# Side-chain swaps in a nanobody against FrpC

The target was the iron-regulated protein FrpC from Pseudomonas savastanoi, possibly just one domain of it.

Target sequence: MIHGGGGNDTFIFNAGYGYLEIDNAYSAGEAPILKFGVGITAASLTVTTTPSGNSLIITDGIEGDQVVLDYSLLYPNNGVKQIQFSDGSNMTDSQLIDLIGINSHENVVDHVS

Starting nanobody, numbered sequentially along the chain: QVQLQESGGGLVQAGDSLRLSCTTSGSTASDYNFGWFRQAPGEEREFGASIRWDDRTLYADSVKGRFTISRDNAKNTVYLQMNSLKAEDTAVYYCAAVDPSGKYYDDKYDYWGQGTQVTVSS

This is the structural model for those sequences.
Amino acid sequence: MIHGGGGNDTFIFNAGYGYLEIDNAYSAGEAPILKFGVGITAASLTVTTTPSGNSLIITDGIEGDQVVLDYSLLYPNNGVKQIQFSDGSNMTDSQLIDLIGINSHENVVDHVS
Amino acid sequence: QVQLQESGGGLVQAGDSLRLSCTTSGSTASDYNFGWFRQAPGEEREFGASIRWDDRTLYADSVKGRFTISRDNAKNTVYLQMNSLKAEDTAVYYCAAVDPSGKYYDDKYDYWGQGTQVTVSS
């Protein structure tokens, strides 16, 4: 578990890290970031919730890897404001919430593009 | 200081629809997170649906596609529209709320109503 002290922190999650729980309450106007390392893309993420519906759970398709954003669904300023990927792309906390229940492993990757 | 009152429960047939209401008082409820939870006899209370201060919604898998949570801030009321009801939806339904402007280390709602019974017969 990592306790954030607020502010504009950046949390790093590299492939194969394992379990990471982020307990981070921040002020309005701050924009803490969760940065994923090489090998983790938006398409590789699965986003679910804890059974209470209060916290986000992010997995990257690698066995044992899991990020929990404590109370991120209950409070607008808990967890992180932005997700960043090693390719320079990003995702907002709102876009992360929109992924709940969407299995990124089964997105349209098998279809002729 | 927020008080919640559920209404709209009752006895219905499988396949019917029912709308629950949760009226808030004691402070401005427009900025709160709301959830509907349910508890069947002999079961633990389970999450059903929630609506956030930003109007995003979340549903348990068991109700997704059948239940819709919504909010009317002018009436200080949160609704649960329950369609295609099944016998397994029989439960006491609780409205719950939490003030999202706080910072907490617990993953629980602070305010709860007394519950309204929904009974779905075959």
């Amino acid at each position: 578990m990592i306790h954030g002290g607020g502010g504009n922190d950046t949390f790093i999650f590299n492939a194969g890290y394992g379990y990471l729980e982020i307990d981070n309450a921040y002020s309005a106007g701050e924009a803490p970031i969760l940065k994923f390392g090489v090998g983790i893309t938006a398409a590789s993420l699965t986003v679910t919730t804890t059974p209470s519906g209060n916290s986000l759970i992010i997995t990257d398709g690698i066995e044992g890897d899991q990020v929990v954003l404590d109370y991120s669904l209950l409070y607008p300023n808990n967890g992180v404001k932005q997700i960043q990927f090693s390719d320079g792309s990003n995702m907002t906390d709102s876009q992360l919430i929109d992924l709940i229940g969407i299995n990124s492993h089964e997105n349209v990757v098998d279809h002729v593009s | 200081q927020v008080q919640l009152q559920e209404s709209g429960g009752g006895l219905v047939q499988a396949g019917d629809s029912l709308r629950l209401s949760c009226t808030t008082s004691g402070s401005t409820a427009s900025d709160y997170n709301f959830g509907w939870f349910r508890q069947a006899p002999g079961e633990e209370r389970e999450f059903g649906a929630s609506i956030r201060w930003d109007d995003r919604t979340l549903y348990a898998d068991s109700v997704k596609g059948r239940f819709t949570i919504s909010r009317d801030n002018a009436k200080n009321t949160v609704y649960l529209q329950m369609n295609s009801l099944k016998a397994e939806d029989t439960a006491v339904y609780y409205c719950a709320a939490v003030d999202p402007s706080g910072k907490y280390y617990d993953d629980k709602y602070d305010y709860w109503g007394q519950g309204t019974q929904v009974t779905v017969s075959s």

Nothing here was measured in a lab: all structures and binding effects were predicted by computation.

## 1. D99M and Y104I

With these two CDR3 swaps, predicted affinity was lower than for the starting design, which remained the template. D99 had only grazed target Y75, and Y104 had brushed target Y71, Y75 and N78. The mutant could not be placed reliably, and such faint contacts did not explain why.

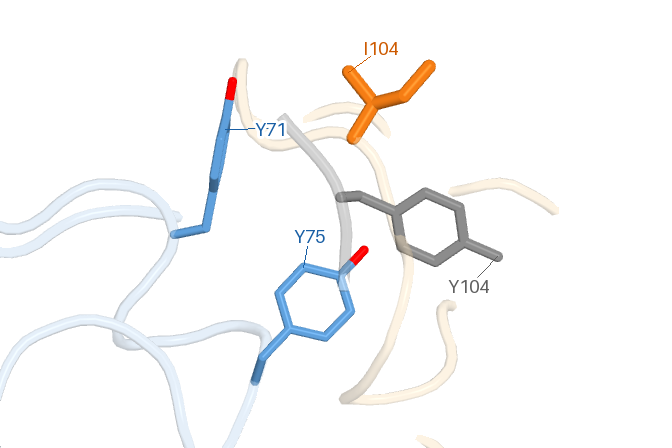
Y104I laid onto the earlier pose near target Y71 and Y75, with the old side chain gray, the new one orange and target residues blue. In every panel, a dashed line is a polar contact in that particular model; only those that persist from model to model count as bonds in the text.

## 2. N33V

The modelled interface improved with N33V in CDR1. Asparagine had hydrogen-bonded to the backbone of target L74, whereas valine rested against that leucine. Nonpolar contact apparently served better here, even though nanobody R56 lost touch with target S94. This mutant became the template.

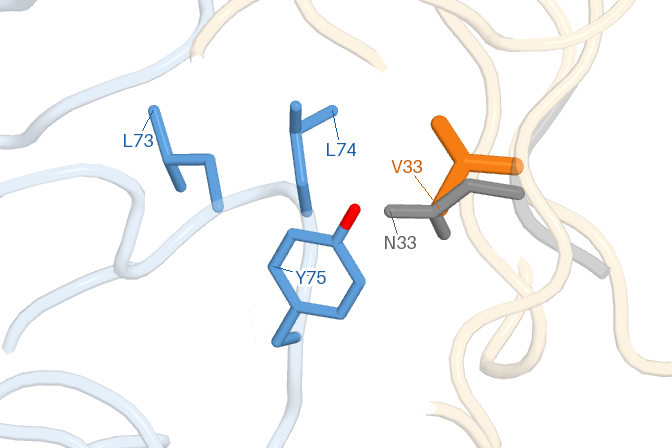
N33V beside target L73, L74 and Y75.

## 3. R56F

R56F in CDR2 gave higher predicted affinity and was carried forward. Arginine had contacted target I97 and formed a salt bridge with D98; phenylalanine lay against I97 and I100, plausibly benefiting from their hydrophobic surface. Elsewhere, nanobody Y105 gained contact with target Y71, while R52 lost its hydrogen bond to the target L73 backbone and Y104 its packing against target Y75.

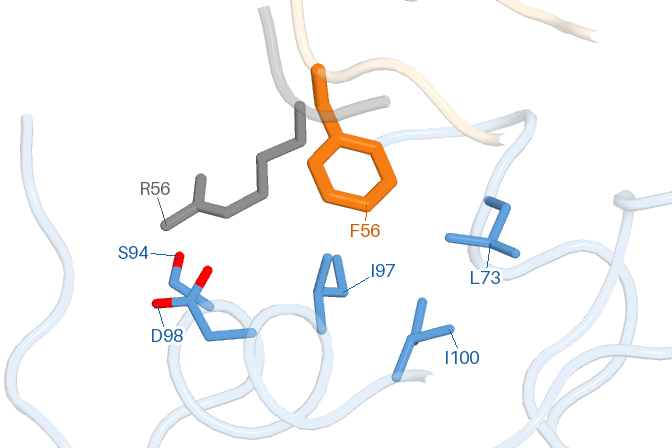
R56F among target L73, S94, I97, D98 and I100.

## 4. K103V and Y104G

This CDR3 pair left predicted affinity essentially unchanged, so the template stayed. K103 had hydrogen-bonded to the backbone of target Y26, while valine merely skimmed target A25 and Y75. The backbone hydrogen bond from position 104 moved from target Y75 to N78, and nanobody Y105 left target Y71. The loop seemed able to accommodate the pair, though opposing effects could have cancelled.

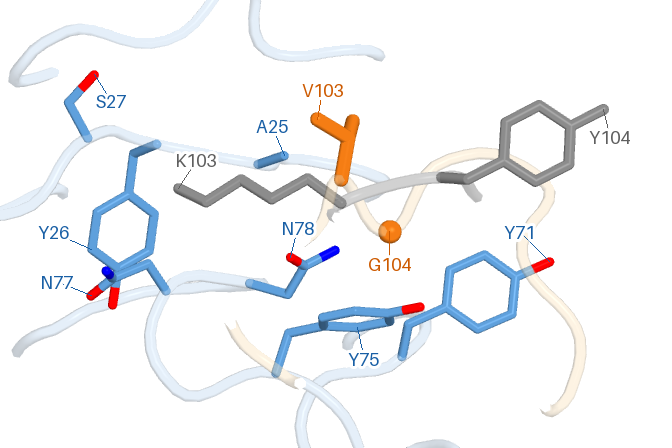
K103V and Y104G near target A25, Y26, Y71, Y75 and N78.

## 5. R52K and Y104Q

The modelled interface deteriorated sharply with R52K in CDR2 plus Y104Q. Arginine had lightly touched target S72, L73 and I97; lysine retained only the latter two. Q104 leaned on target Y75 without the earlier backbone hydrogen bond, and nanobody Y105 lost target Y71. Neither swap could be blamed alone.

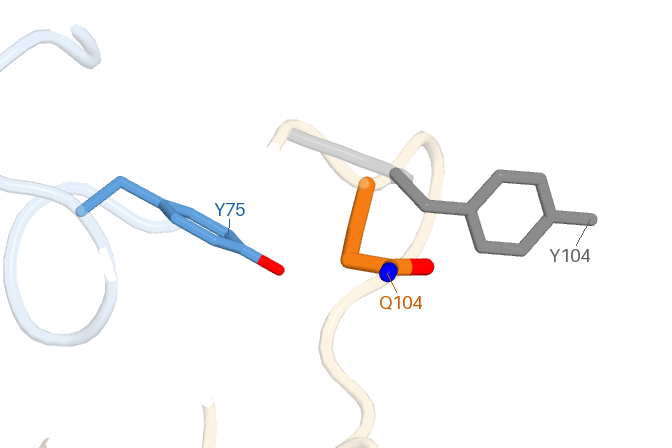
Y104Q next to target Y75.

## 6. R52K and D106L

Pairing R52K with the CDR3 swap D106L also made predicted affinity much lower, and no dependable pose emerged. D106 had made only glancing contact with target Y71. The recurrence of R52K suggested that positive charge could not stand in for arginine's reach and hydrogen-bonding pattern, but the swap was never tested alone.

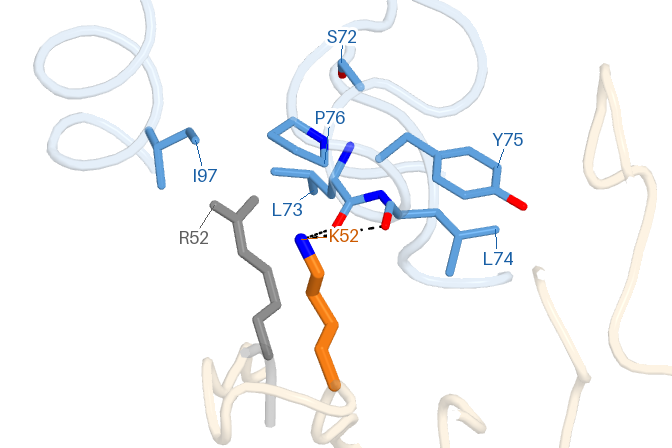
R52K with target S72, L73, L74, Y75, P76 and I97.

## 7. W53N

Predicted affinity was far lower after W53N in CDR2. Tryptophan had covered target L74, Y75 and P76, and with asparagine the complex could not be modelled with confidence. A small polar side chain probably could not replace a broad ring over this largely nonpolar patch.

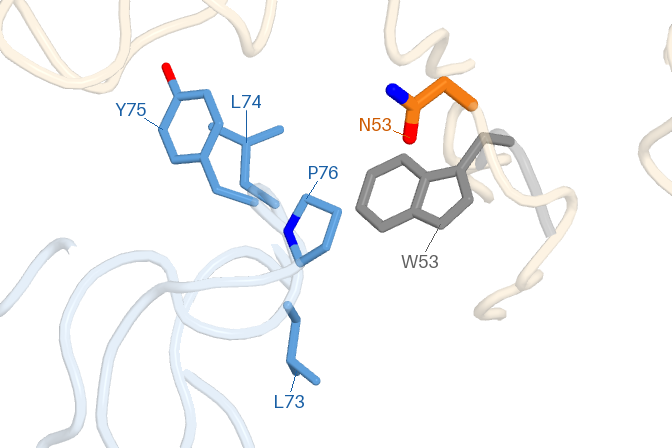
W53N at target L73, L74, Y75 and P76.

## 8. F56Y and Y104F

Together, F56Y and Y104F caused a large deterioration of the modelled interface. Y56 kept target I97 but lost I100. F104 contacted target Y75 and N78 without the backbone hydrogen bond to Y75, and nanobody Y105 lost target Y71. Each swap changed just one hydroxyl, and their effects could not be separated.

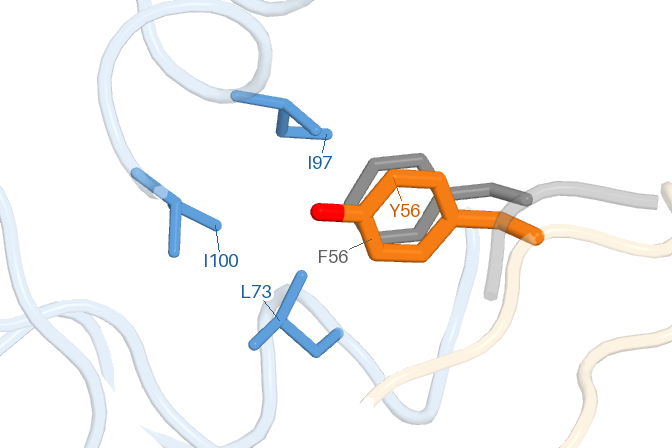
F56Y near target L73, I97 and I100.

## 9. R52V and Y104N

This mutant, carrying R52V and Y104N, had much lower predicted affinity. In the template, R52 had brushed target S72, L73 and I97, and the Y104 backbone had bonded to target Y75. With shorter side chains at both positions there was no trustworthy pose, so the cause stayed unresolved.

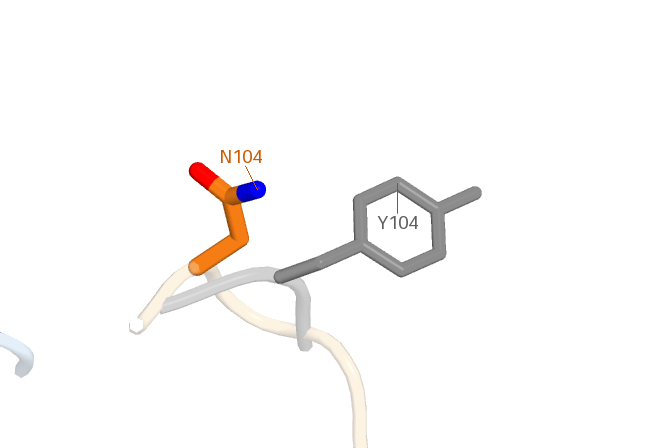
Y104N, with no target residue close enough to be drawn.

## 10. Y104V

On its own, Y104V lowered predicted affinity. The backbone hydrogen bond to target Y75 gave way to a marginal contact, and nanobody Y105 lost target Y71. In this template, valine may have altered how the loop sat.

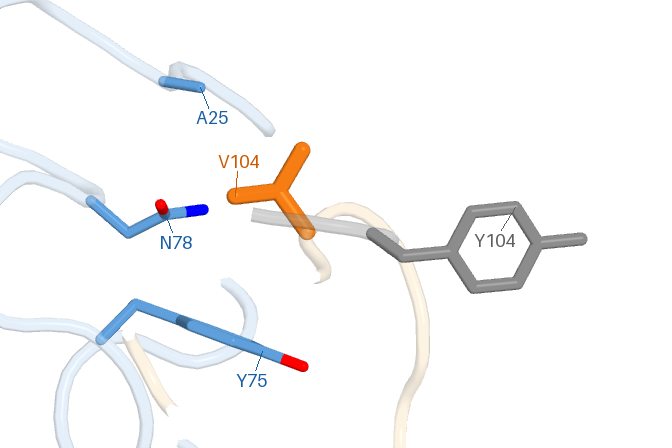
Y104V near target A25, Y75 and N78.

## 11. Y104I

The modelled interface likewise deteriorated with Y104I. Isoleucine only grazed target Y75, the backbone hydrogen bond disappeared, and nanobody V98 lost contact with target L74. Since glycine had kept a backbone bond in mutant 4, loop geometry may have mattered more than side-chain size. The template still carried just N33V and R56F.

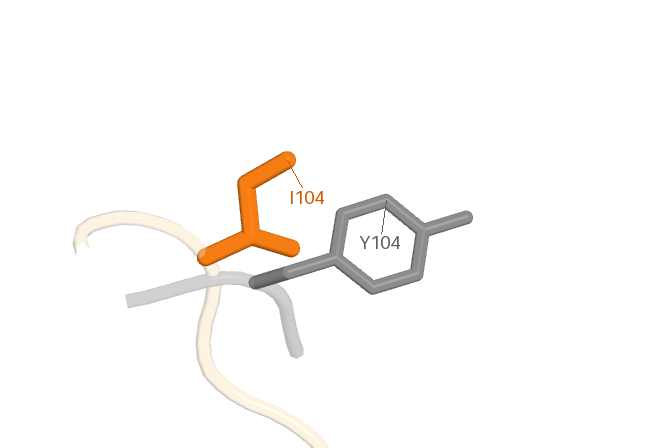
Y104I, with no target residue near enough to show.

## 12. Y105E and K108P

Predicted affinity was higher with Y105E and K108P in CDR3, and both entered the template. Y105 had rested against target A25 and Y71, while glutamate only skimmed Y71. K108 had scarcely reached target N54, but proline nestled against target Y71, L74 and Y75.

The neighbours rearranged too. Nanobody Y104 gained a hydrogen bond to target D23 and contact with Y71, and R52 recovered its bond to the target L73 backbone. Nanobody D107 lost its hold on target N54 and Y71. Proline's rigid, nonpolar ring plausibly suited this aromatic patch, but the credit belonged to the pair.

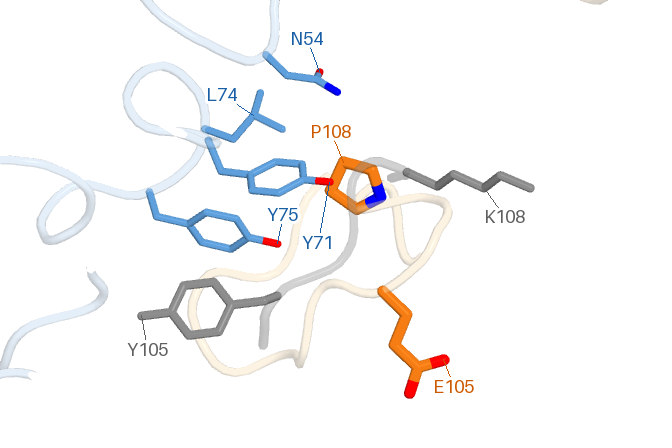
Y105E and K108P, with the old binder laid onto the new pose, near target N54, Y71, L74 and Y75.

## 13. R52Q and V98S

With R52Q and the CDR3 swap V98S, the modelled interface deteriorated greatly. Glutamine kept the hydrogen bond to the target L73 backbone and also packed against that residue. V98 had contacted target L74 and Y75, but serine reached only L74. The pose shifted: nanobody P100 met target Y75, while Y104 lost target D23, Y71 and Y75. Keeping the L73 bond was evidently insufficient.

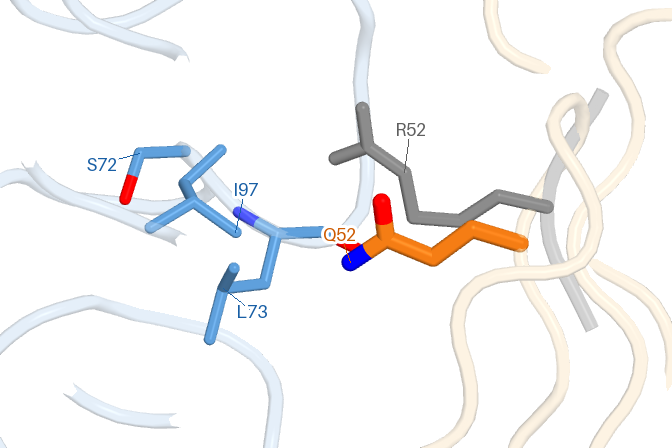
R52Q beside target S72, L73 and I97.

## 14. F56R and L58I

The CDR2 pair F56R and L58I raised predicted affinity and gave the next template. Restored R56 traded target I100 for contact with S94 and the salt bridge to D98, while retaining I97. Residue 58 kept target T49 and exchanged G53 for L73, a natural partner for isoleucine. Phenylalanine had been preferred in mutant 3, so the preference at 56 may have depended on its surroundings, or L58I may have supplied the gain.

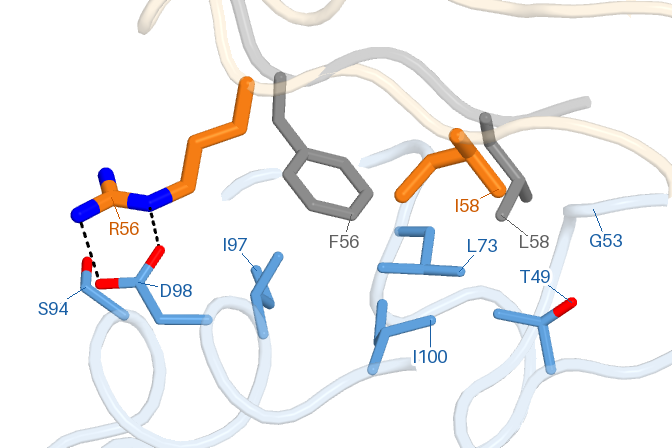
F56R and L58I among target T49, G53, L73, S94, I97, D98 and I100.

## 15. W53Y and Y104P

Predicted affinity held about level with W53Y and Y104P, and the template was retained. Y53 contacted only target P76, giving up L74 and Y75. P104 stayed against target Y71 and Y75 but lacked tyrosine's hydrogen bonds to target D23 and N78. The contacts did not explain this tolerance, though keeping an aromatic ring at 53 may have helped.

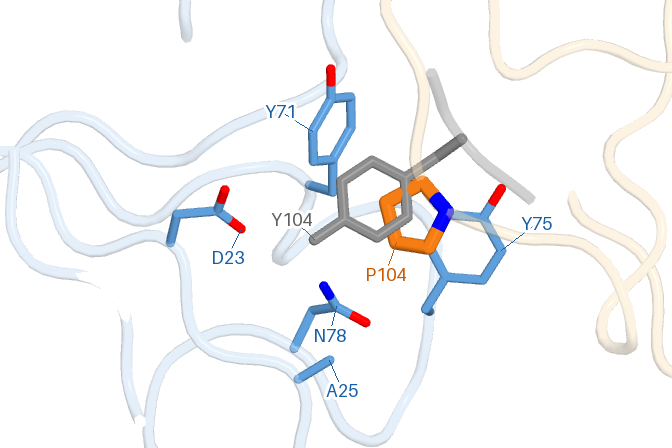
Y104P near target D23, A25, Y71, Y75 and N78.

## 16. Y104V

This time Y104V made no appreciable difference to the modelled interface, and it was not adopted. Valine lost the hydrogen bonds to target D23 and N78 but kept contact with Y71 and Y75. The contrast with mutant 10 suggested that the rearranged loop depended less on tyrosine.

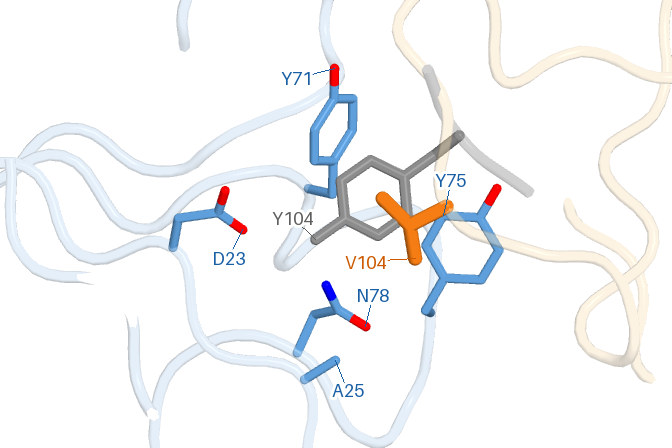
Y104V alongside target D23, A25, Y71, Y75 and N78.

## The final design

Mutant 14 was the best overall, with a confidently modelled interface and far higher predicted affinity than the start. It carried N33V, L58I, Y105E and K108P, with position 56 back to arginine.

Final sequence: QVQLQESGGGLVQAGDSLRLSCTTSGSTASDYVFGWFRQAPGEEREFGASIRWDDRTIYADSVKGRFTISRDNAKNTVYLQMNSLKAEDTAVYYCAAVDPSGKYEDDPYDYWGQGTQVTVSS

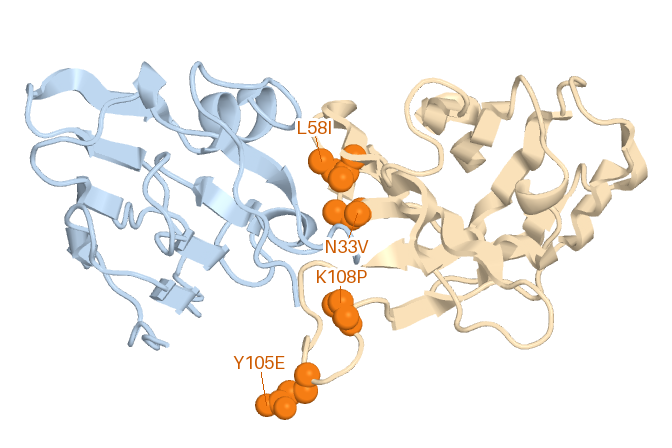
The whole final complex, with the target pale blue, the nanobody pale orange and side chains differing from the start as orange spheres.

## What this target wants

The predictions favored nonpolar coverage of target Y71, L73, L74, Y75 and P76. Nanobody V33, V98, P108 and Y109 gathered around target L74, W53 spanned L74 to P76, and I58 met target T49 and L73. Framework F47 added contact with target S52 and G53. Single swaps supported valine over asparagine at 33 and tryptophan over asparagine at 53.

Among polar contacts, the best model had R52 bonded to the target L73 backbone and R56 paired with target D98, although phenylalanine also served at 56. In CDR3, the predictions favored E105 with P108. In the final template, position 104 tolerated valine or, alongside W53Y, proline, both still contacting target Y71 and Y75.

The predictions argued against a small polar residue at 53, valine or isoleucine at 104 in the earlier loop, and F56Y combined with Y104F. They also favored leaving R52 alone: every mutant replacing it had far lower predicted affinity, though each carried a second swap.